The target is a VOC domain-containing protein from Bacteroidota.

Target sequence: MNLNHINLVVKEVDPAVHLFTHYLGFSLIVNRNSKMAVLENSHQFVLVLWGQELNRQEGIPEYPENFHIGFYRQDEEAVWELYNKLKGHEGLQLDAEPKKIRNTFGFYFYFEQLMIEISVNPFK

Starting minibinder sequence: SASDEAERRAEIARAVFVRQAKRRYDALIEAGDPDADEKYEELLDVLADDDDDFGFSREELERLIAEAQ

A model of the two together, with the target as the first chain:
């Protein structure tokens, strides 16, 4: 059994599409009027970006405390490379530079209120 | 015949649209939302777009949703 898709609720669909396609290895399949989008990565994992206005909700979606998604990079150099690219991107909130995190190496950043973790795969 | 990547991606998008529409409506009905039908129609209007490369009609989307039940 494989985890093969997720649906993320966001306020701003087009900025989210840009983040995931430009930095996080996804390709855009379809964008429906900036209200929802369907993306796919090189592993055929499907990401649906669902605009909060489709739920008739206002403001930036809130997530439970500690909710986050994570991406593995092959080594520390790759983690630094992505950090440096993201540091220049408008609309992201980076908390700190990459550092040792328990048995791995990485950093966190926020898109809207969504926490995203970038780290070296500790299970290779 | 189709090894066409565009057709594969279109099938993914259609499957997502059908399942998300069905799940959204079922959730609204289960919650007793008094605007469930209106919210569902608005969602269908967003998902059905005859003018893009994935083009399928509102009627086709509704038919596929009914078949998924």
């Amino acid at each position: 059994m494989n985890l093969n898709h997720i649906n993320l609720v966001v306020k701003e669909v087009d900025p989210a599409v840009h983040l995931f396609t430009h930095y996080l290895g996804f390709s855009l399949i379809v964008n429906r009027n900036s209200k929802m989008a369907v993306l796919e990565n090189s592993h055929q994992f499907v990401l649906v970006l669902w605009g909060q206005e489709l739920n008739r909700q206002e403001g930036i979606p809130e997530y439970p405390e500690n909710f986050h998604i994570g991406f593995y990079r092959q080594d520390e150099e790759a983690v630094w490379e992505l950090y440096n690219k993201l540091k220049g991107h408008e609309g992201l909130q980076l908390d700190a530079e990459p550092k040792k995190i328990r048995n791995t190496f990485g950093f966190y950043f926020y898109f809207e209120q969504l926490m995203i973790e970038i780290s070296v795969n500790p299970f290779k | 015949s189709a090894s066409d990547e565009a057709e594969r991606r279109a099938e993914i998008a259609r499957a997502v649209f059908v399942r998300q529409a069905k799940r959204r409506y079922d959730a609204l009905i289960e919650a007793g939302d008094p605007d469930a039908d209106e919210k569902y129609e608005e969602l269908l209007d967003v998902l059905a777009d005859d003018d893009d490369d994935f083009g399928f009609s509102r009627e086709e989307l509704e038919r596929l949703i009914a078949e998924a039940q």

All structures and binding changes described here are computed predictions rather than measurements.

The first mutant changes glutamine 20 to glutamate in the binder's first helix. It is predicted to bind about as tightly as the starting design, which remains the current lead. Both side chains hydrogen-bond to target Asn7 and rest against target Trp50, consistent with their similar shapes. A new contact between binder Arg19 and target His5 brings no evident benefit.

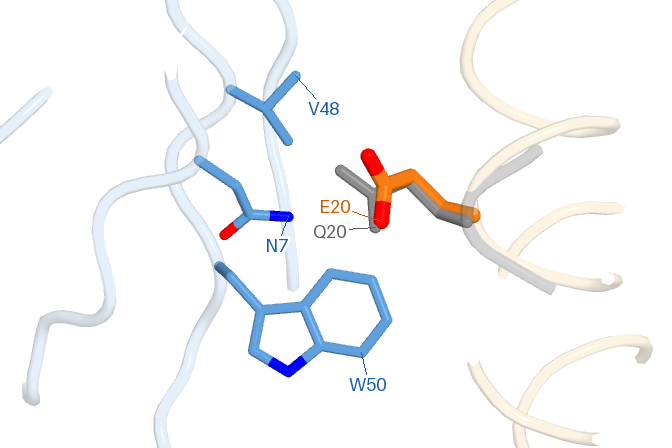
Glutamine 20 to glutamate, with the old side chain in gray, the new one in orange, and target Asn7, Val48 and Trp50 in blue. In every panel, a dashed line is a polar contact in that particular model; the description keeps to bonds found in a majority of the models.

Arginine 9 to tryptophan and isoleucine 12 to tyrosine, both in the first helix, together send predicted binding sharply downward. In the current lead, Arg9 hydrogen-bonds to the backbone of target Leu28 and lies along target Ile29, while Ile12 sits against target Ile29 and Val46. Bulky rings may not fit here, but the mutant cannot be placed reliably, and neither edit can be singled out.

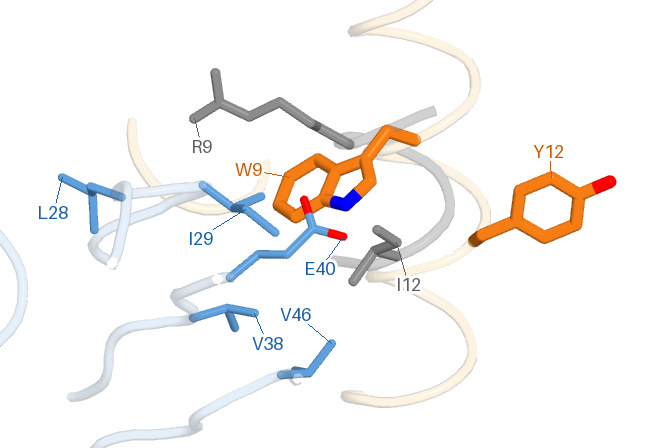
Isoleucine 12 to tyrosine and arginine 9 to tryptophan, overlaid on the earlier pose beside target Leu28, Ile29, Val38, Glu40 and Val46.

For the mutant combining glutamine 20 to glutamate with phenylalanine 54 to threonine, predicted affinity holds steady. Binder Glu20 again preserves the contacts of glutamine. In the loop after the binder's second helix, Phe54 covers target Ile29 and Val30, whereas the small, polar threonine only grazes target Arg32. The ring therefore appears dispensable.

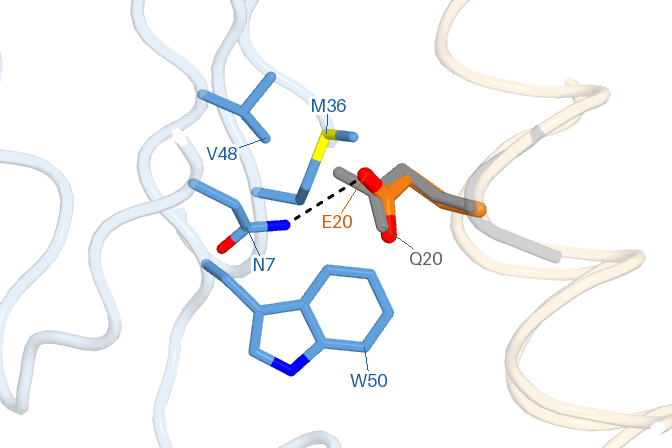
Glutamine 20 to glutamate near target Asn7, Met36, Val48 and Trp50.

Binding is next evaluated for glutamate 5 to glycine, arginine 8 to serine, isoleucine 12 to valine and leucine 47 to proline, which together are predicted to hurt it greatly. No dependable binding mode emerges. The first-helix edits remove a like charge near target Glu40, but also sacrifice the salt bridge from binder Arg8 to that residue and shorten a hydrophobic side chain. Proline may distort the second helix where Leu47 meets target Arg32 and Met36.

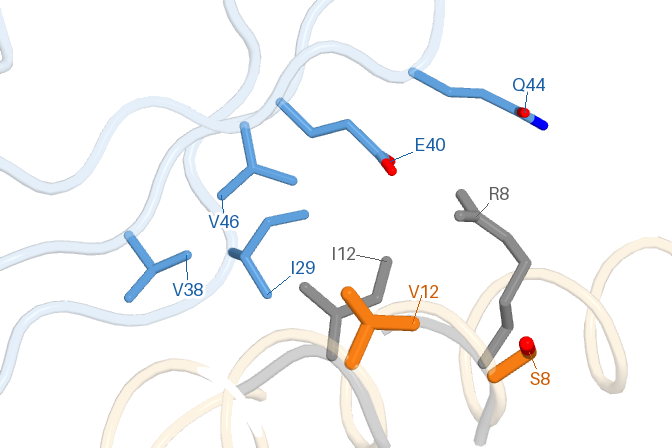
Isoleucine 12 to valine and arginine 8 to serine, with target Ile29, Val38, Glu40, Gln44 and Val46.

The complex with the leucine 47 to methionine and phenylalanine 54 to threonine mutant is modelled as about as tight as that of the current lead. Methionine, also hydrophobic, keeps the backbone hydrogen bond to target Arg32 and the contact with target Met36, while threonine only skims the surface. Binder Asp35 gains a salt bridge to target Arg56, perhaps offset by first-helix contacts lost at target Val48 and Trp50.

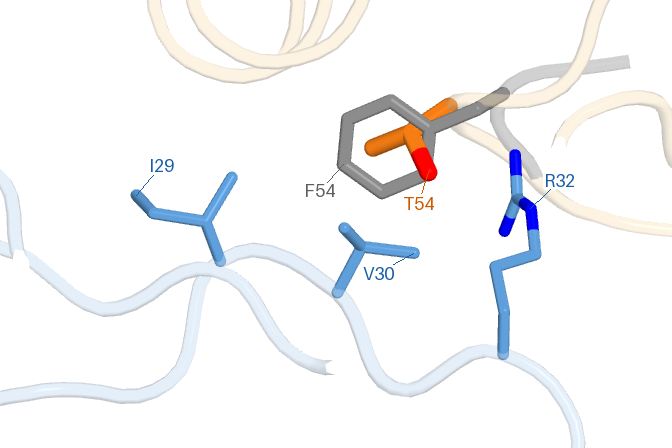
Phenylalanine 54 to threonine beside target Ile29, Val30 and Arg32.

With phenylalanine 17 to histidine, aspartate 35 to asparagine, valine 46 to leucine and phenylalanine 54 to leucine, predicted binding moves downward. Phe17, in the binder's first helix, nestles among target Val30, Arg32 and Met36. Histidine hydrogen-bonds to the arginine but loses both hydrophobic partners. Binder Asn35 makes no lasting contact, binder Leu46 extends to target Arg32 and Asn33, and binder Leu54 retains target Val30. Poorer burial at position 17 is a plausible cause, though it is not isolated.

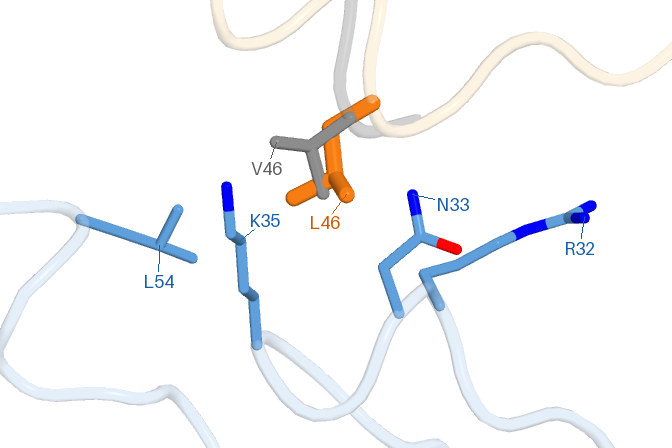
Valine 46 to leucine among target Arg32, Asn33, Lys35 and Leu54.

For glutamate 38 to aspartate with aspartate 49 to leucine, computed affinity is essentially unchanged. The shorter acid in the second helix loses its salt bridge to target Arg56, while the loop leucine touches target Asn33 as well as Arg32. Either that bridge matters little or the changes cancel.

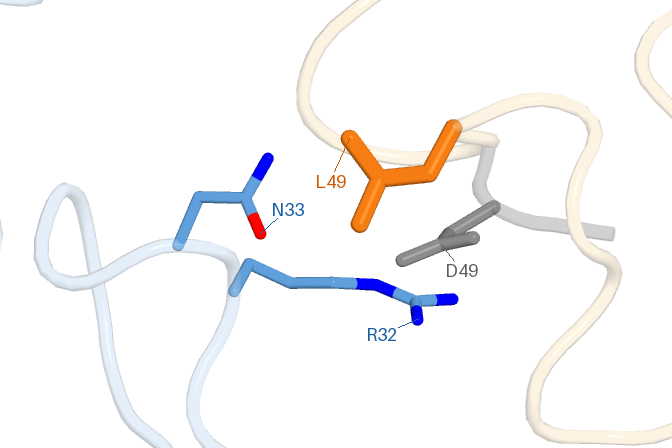
Aspartate 49 to leucine beside target Arg32 and Asn33.

Evaluated alone, phenylalanine 54 to valine neither helps nor hurts predicted binding. Valine keeps contact with target Val30 but not Ile29, and binder Asp49 gains a backbone hydrogen bond to target Arg32. A smaller side chain again seems sufficient.

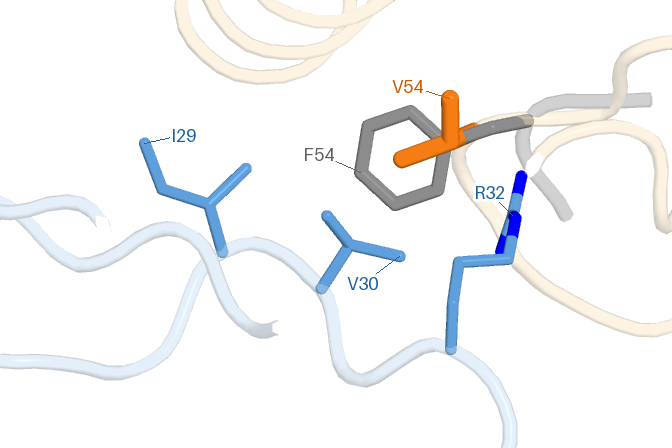
Phenylalanine 54 to valine near target Ile29, Val30 and Arg32.

The mutant carrying arginine 8 to asparagine, arginine 24 to lysine, lysine 39 to arginine and leucine 43 to alanine is expected to bind far less tightly than the current lead. Its position on the target is uncertain. In the current lead, these residues respectively pair with target Glu40, hydrogen-bond to target Leu54 and Asn55, lean on target Arg56 and cover target Trp50. Disturbing several anchors at once probably explains the loss.

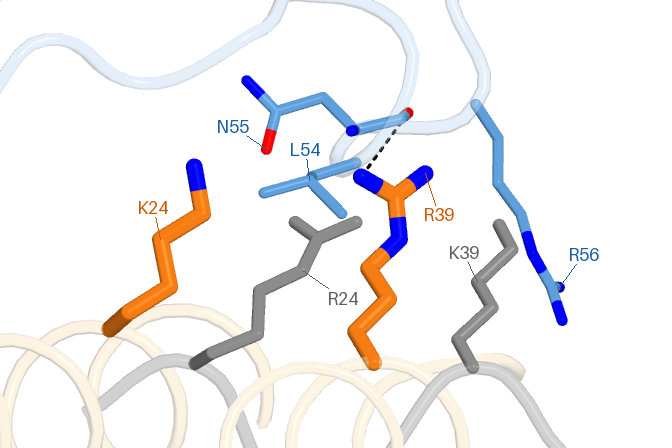
Arginine 24 to lysine and lysine 39 to arginine, with target Leu54, Asn55 and Arg56.

Glutamate 42 to arginine, in the second helix, shifts predicted binding downward. A salt bridge to target Arg56 gives way to neighbouring positive charges. As the only edit, this reversal suggests a preference for an acid here.

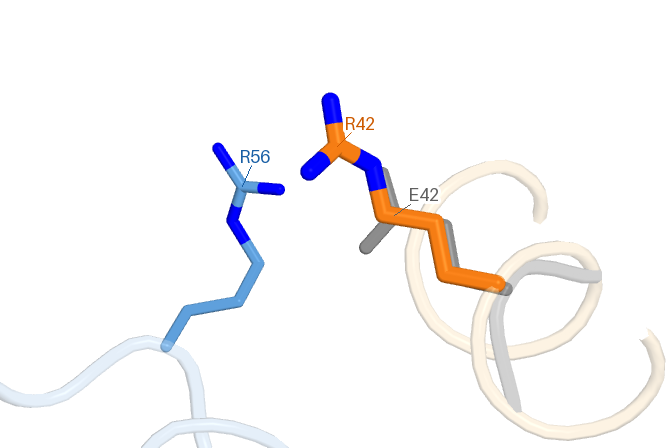
Glutamate 42 to arginine beside target Arg56.

For lysine 39 to arginine with leucine 47 to methionine, both in the second helix, predicted affinity improves, and this mutant becomes the current lead. Binder Arg39 stays against target Arg56 despite their like charges, and adds a hydrogen bond to the backbone of target Asn55. Binder Met47 preserves the contacts of leucine, and binder Asp35 pairs with target Arg56. Both of those features also appear in an earlier neutral mutant, so the new hydrogen bond is a likely contributor, although Arg39 is not tested alone.

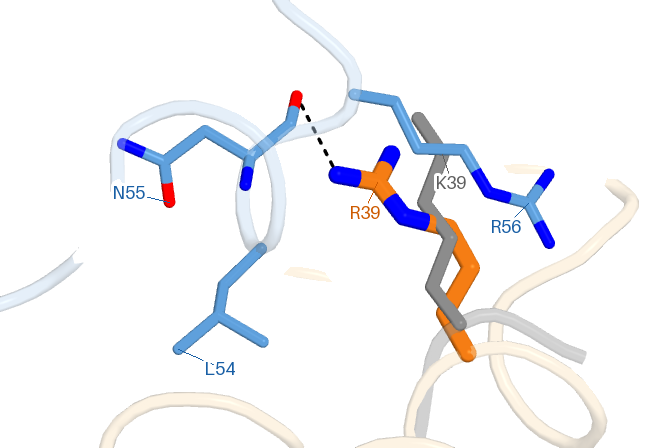
Lysine 39 to arginine alongside target Leu54, Asn55 and Arg56.

Binding is then evaluated for arginine 8 to leucine with isoleucine 12 to proline, which is predicted to hurt it severely. No trustworthy arrangement of the complex is found. Leucine cannot form the salt bridge to target Glu40, and proline, lacking a backbone amide hydrogen, may break the first helix where it crosses target Ile29.

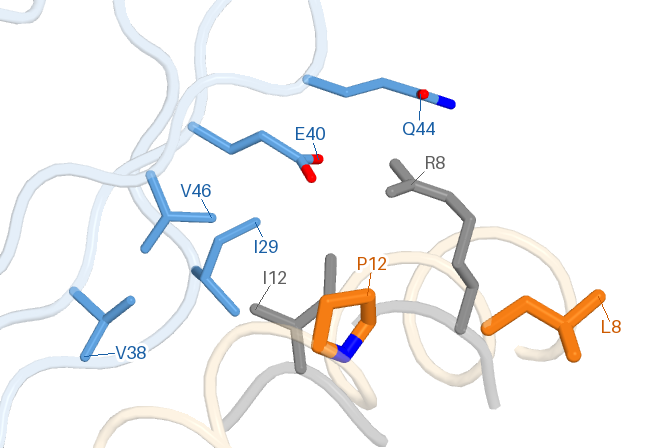
Isoleucine 12 to proline and arginine 8 to leucine, with target Ile29, Val38, Glu40, Gln44 and Val46.

The arginine 24 to phenylalanine mutant is predicted to bind more tightly than the current lead, and replaces it. In the binder's first helix, Arg24 touches target Trp50 and hydrogen-bonds to target Asn55 and the backbone of target Leu54. Phenylalanine keeps only the tryptophan contact, while binder Leu43 gains contact with target Leu54. A better hydrophobic cluster around the tryptophan apparently outweighs the lost hydrogen bonds.

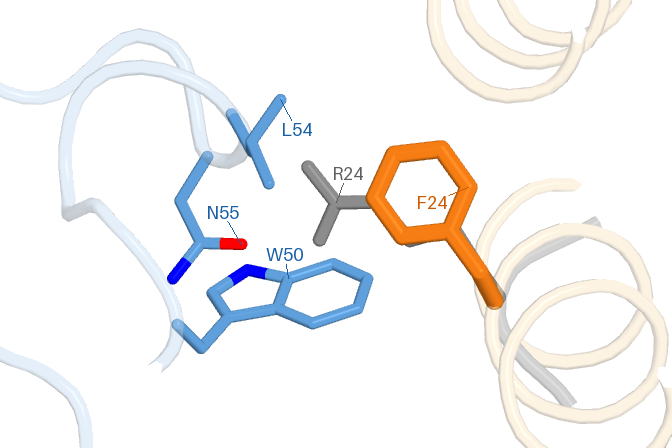
Arginine 24 to phenylalanine near target Trp50, Leu54 and Asn55.

Isoleucine 12 to leucine, glutamine 20 to glutamate, phenylalanine 54 to isoleucine and phenylalanine 56 to isoleucine together move predicted binding upward, and all are carried forward. In the preceding lead, Ile12 touches only target Ile29, whereas leucine also reaches target Glu40 and Val46. Binder Ile54 settles against target Val30, which Phe54 no longer reaches in that lead, and position 56 remains peripheral. Binder Glu20 keeps the bond to target Asn7 but leaves Trp50, binder Arg19 meets target His5, and binder Val16 loses target Val48. A better aliphatic fit along the target's strands may explain the gain, but no single edit can be credited.

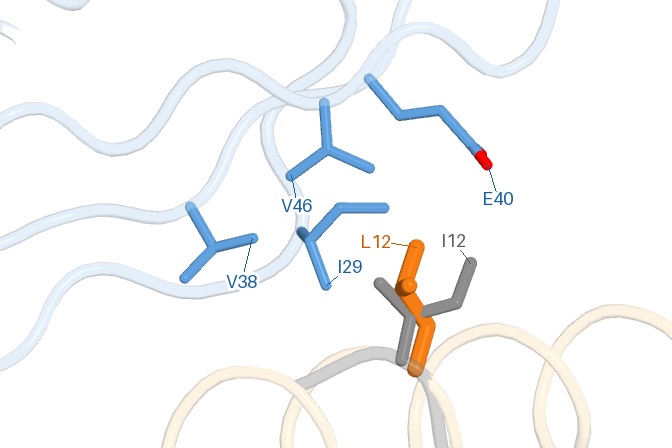
Isoleucine 12 to leucine among target Ile29, Val38, Glu40 and Val46.

For valine 46 to leucine with methionine 47 to alanine, modelled affinity holds steady, and the current lead is kept. Binder Val46 touches only target Lys35, while leucine also reaches target Arg32, Asn33, Met36 and Leu54. Alanine retains the backbone hydrogen bond to target Arg32 but loses Met36, so the larger neighbour may be compensating.

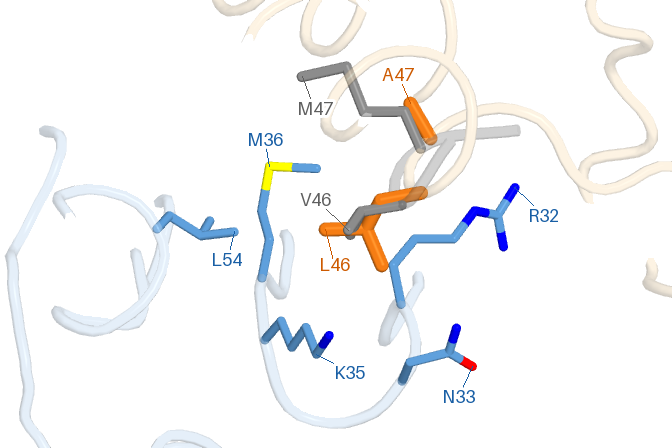
Valine 46 to leucine and methionine 47 to alanine, with target Arg32, Asn33, Lys35, Met36 and Leu54.

Evaluated together, glutamate 20 to arginine and methionine 47 to lysine greatly hurt predicted binding. The mutant has no well-defined placement, so only the old contacts offer clues. Arginine may be unable to reproduce the hydrogen bond to target Asn7, and lysine would bring a positive charge beside target Arg32 and the hydrophobic target Met36.

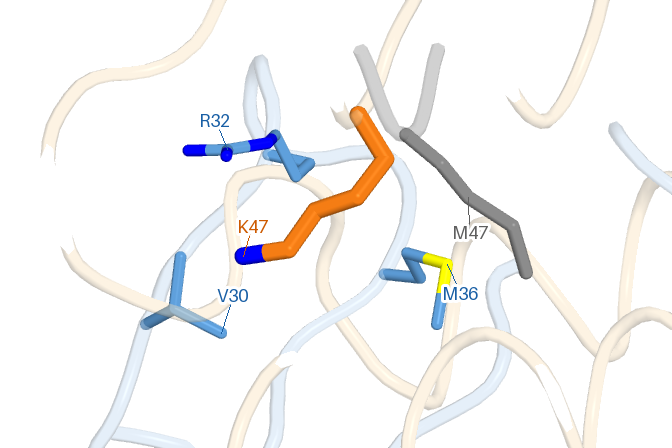
Methionine 47 to lysine, overlaid on the earlier pose near target Val30, Arg32 and Met36.

The mutant with alanine 15 to glycine and aspartate 49 to serine is predicted to bind about as tightly as the current lead, and is not adopted. Position 15, in the first helix, has no persistent target contact in either form, and loop position 49 only brushes target Arg32, so little seems to be at stake.

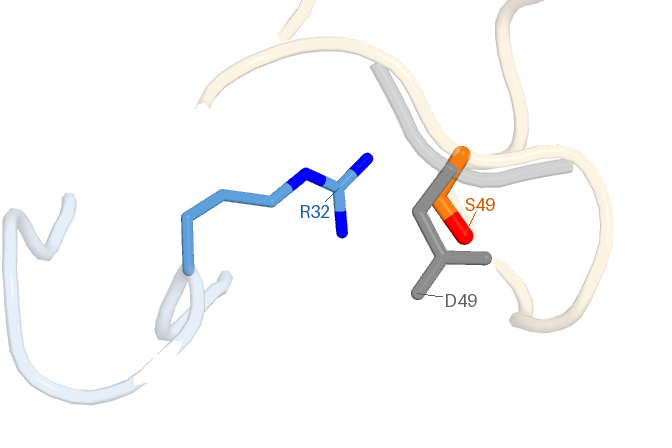
Aspartate 49 to serine beside target Arg32.

The best design overall carries Leu12, Glu20, Phe24, Arg39, Met47, Ile54 and Ile56. Its interface is modelled with confidence, and it is predicted to bind far better than the starting design.

Final sequence: SASDEAERRAELARAVFVREAKRFYDALIEAGDPDADERYEELLDVMADDDDDIGISREELERLIAEAQ

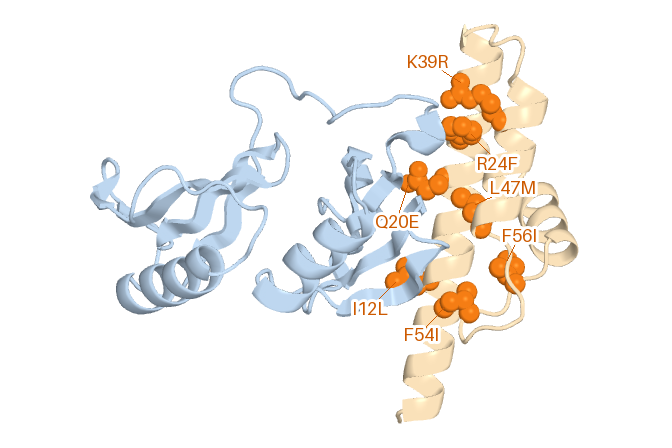
The final complex, with the target in pale blue, the binder in pale orange and the side chains that differ from the start as orange spheres.

The predictions favor a binder that lays hydrophobic side chains across the target's strands: leucine at 12 against target Ile29 and Val46, phenylalanine at 17 against target Val30 and Met36, and phenylalanine at 24 with leucine at 43 around target Trp50. Nonpolar bulk at 46 or 47 also covers target Met36, while binder positions 15, 49 and 54 tolerate change. Around this core, the favored designs keep arginine at 8 for target Glu40, glutamine or glutamate at 20 for target Asn7, arginine at 39 for the backbone of target Asn55, and acids facing target Arg56, particularly at 42. The predictions argue directly against a positive charge at 42. On the weaker evidence of combined edits, they also discourage helix prolines, bulky aromatics at 9 and 12, loss of binder Arg8, histidine at 17, and positive charges at 20 and 47.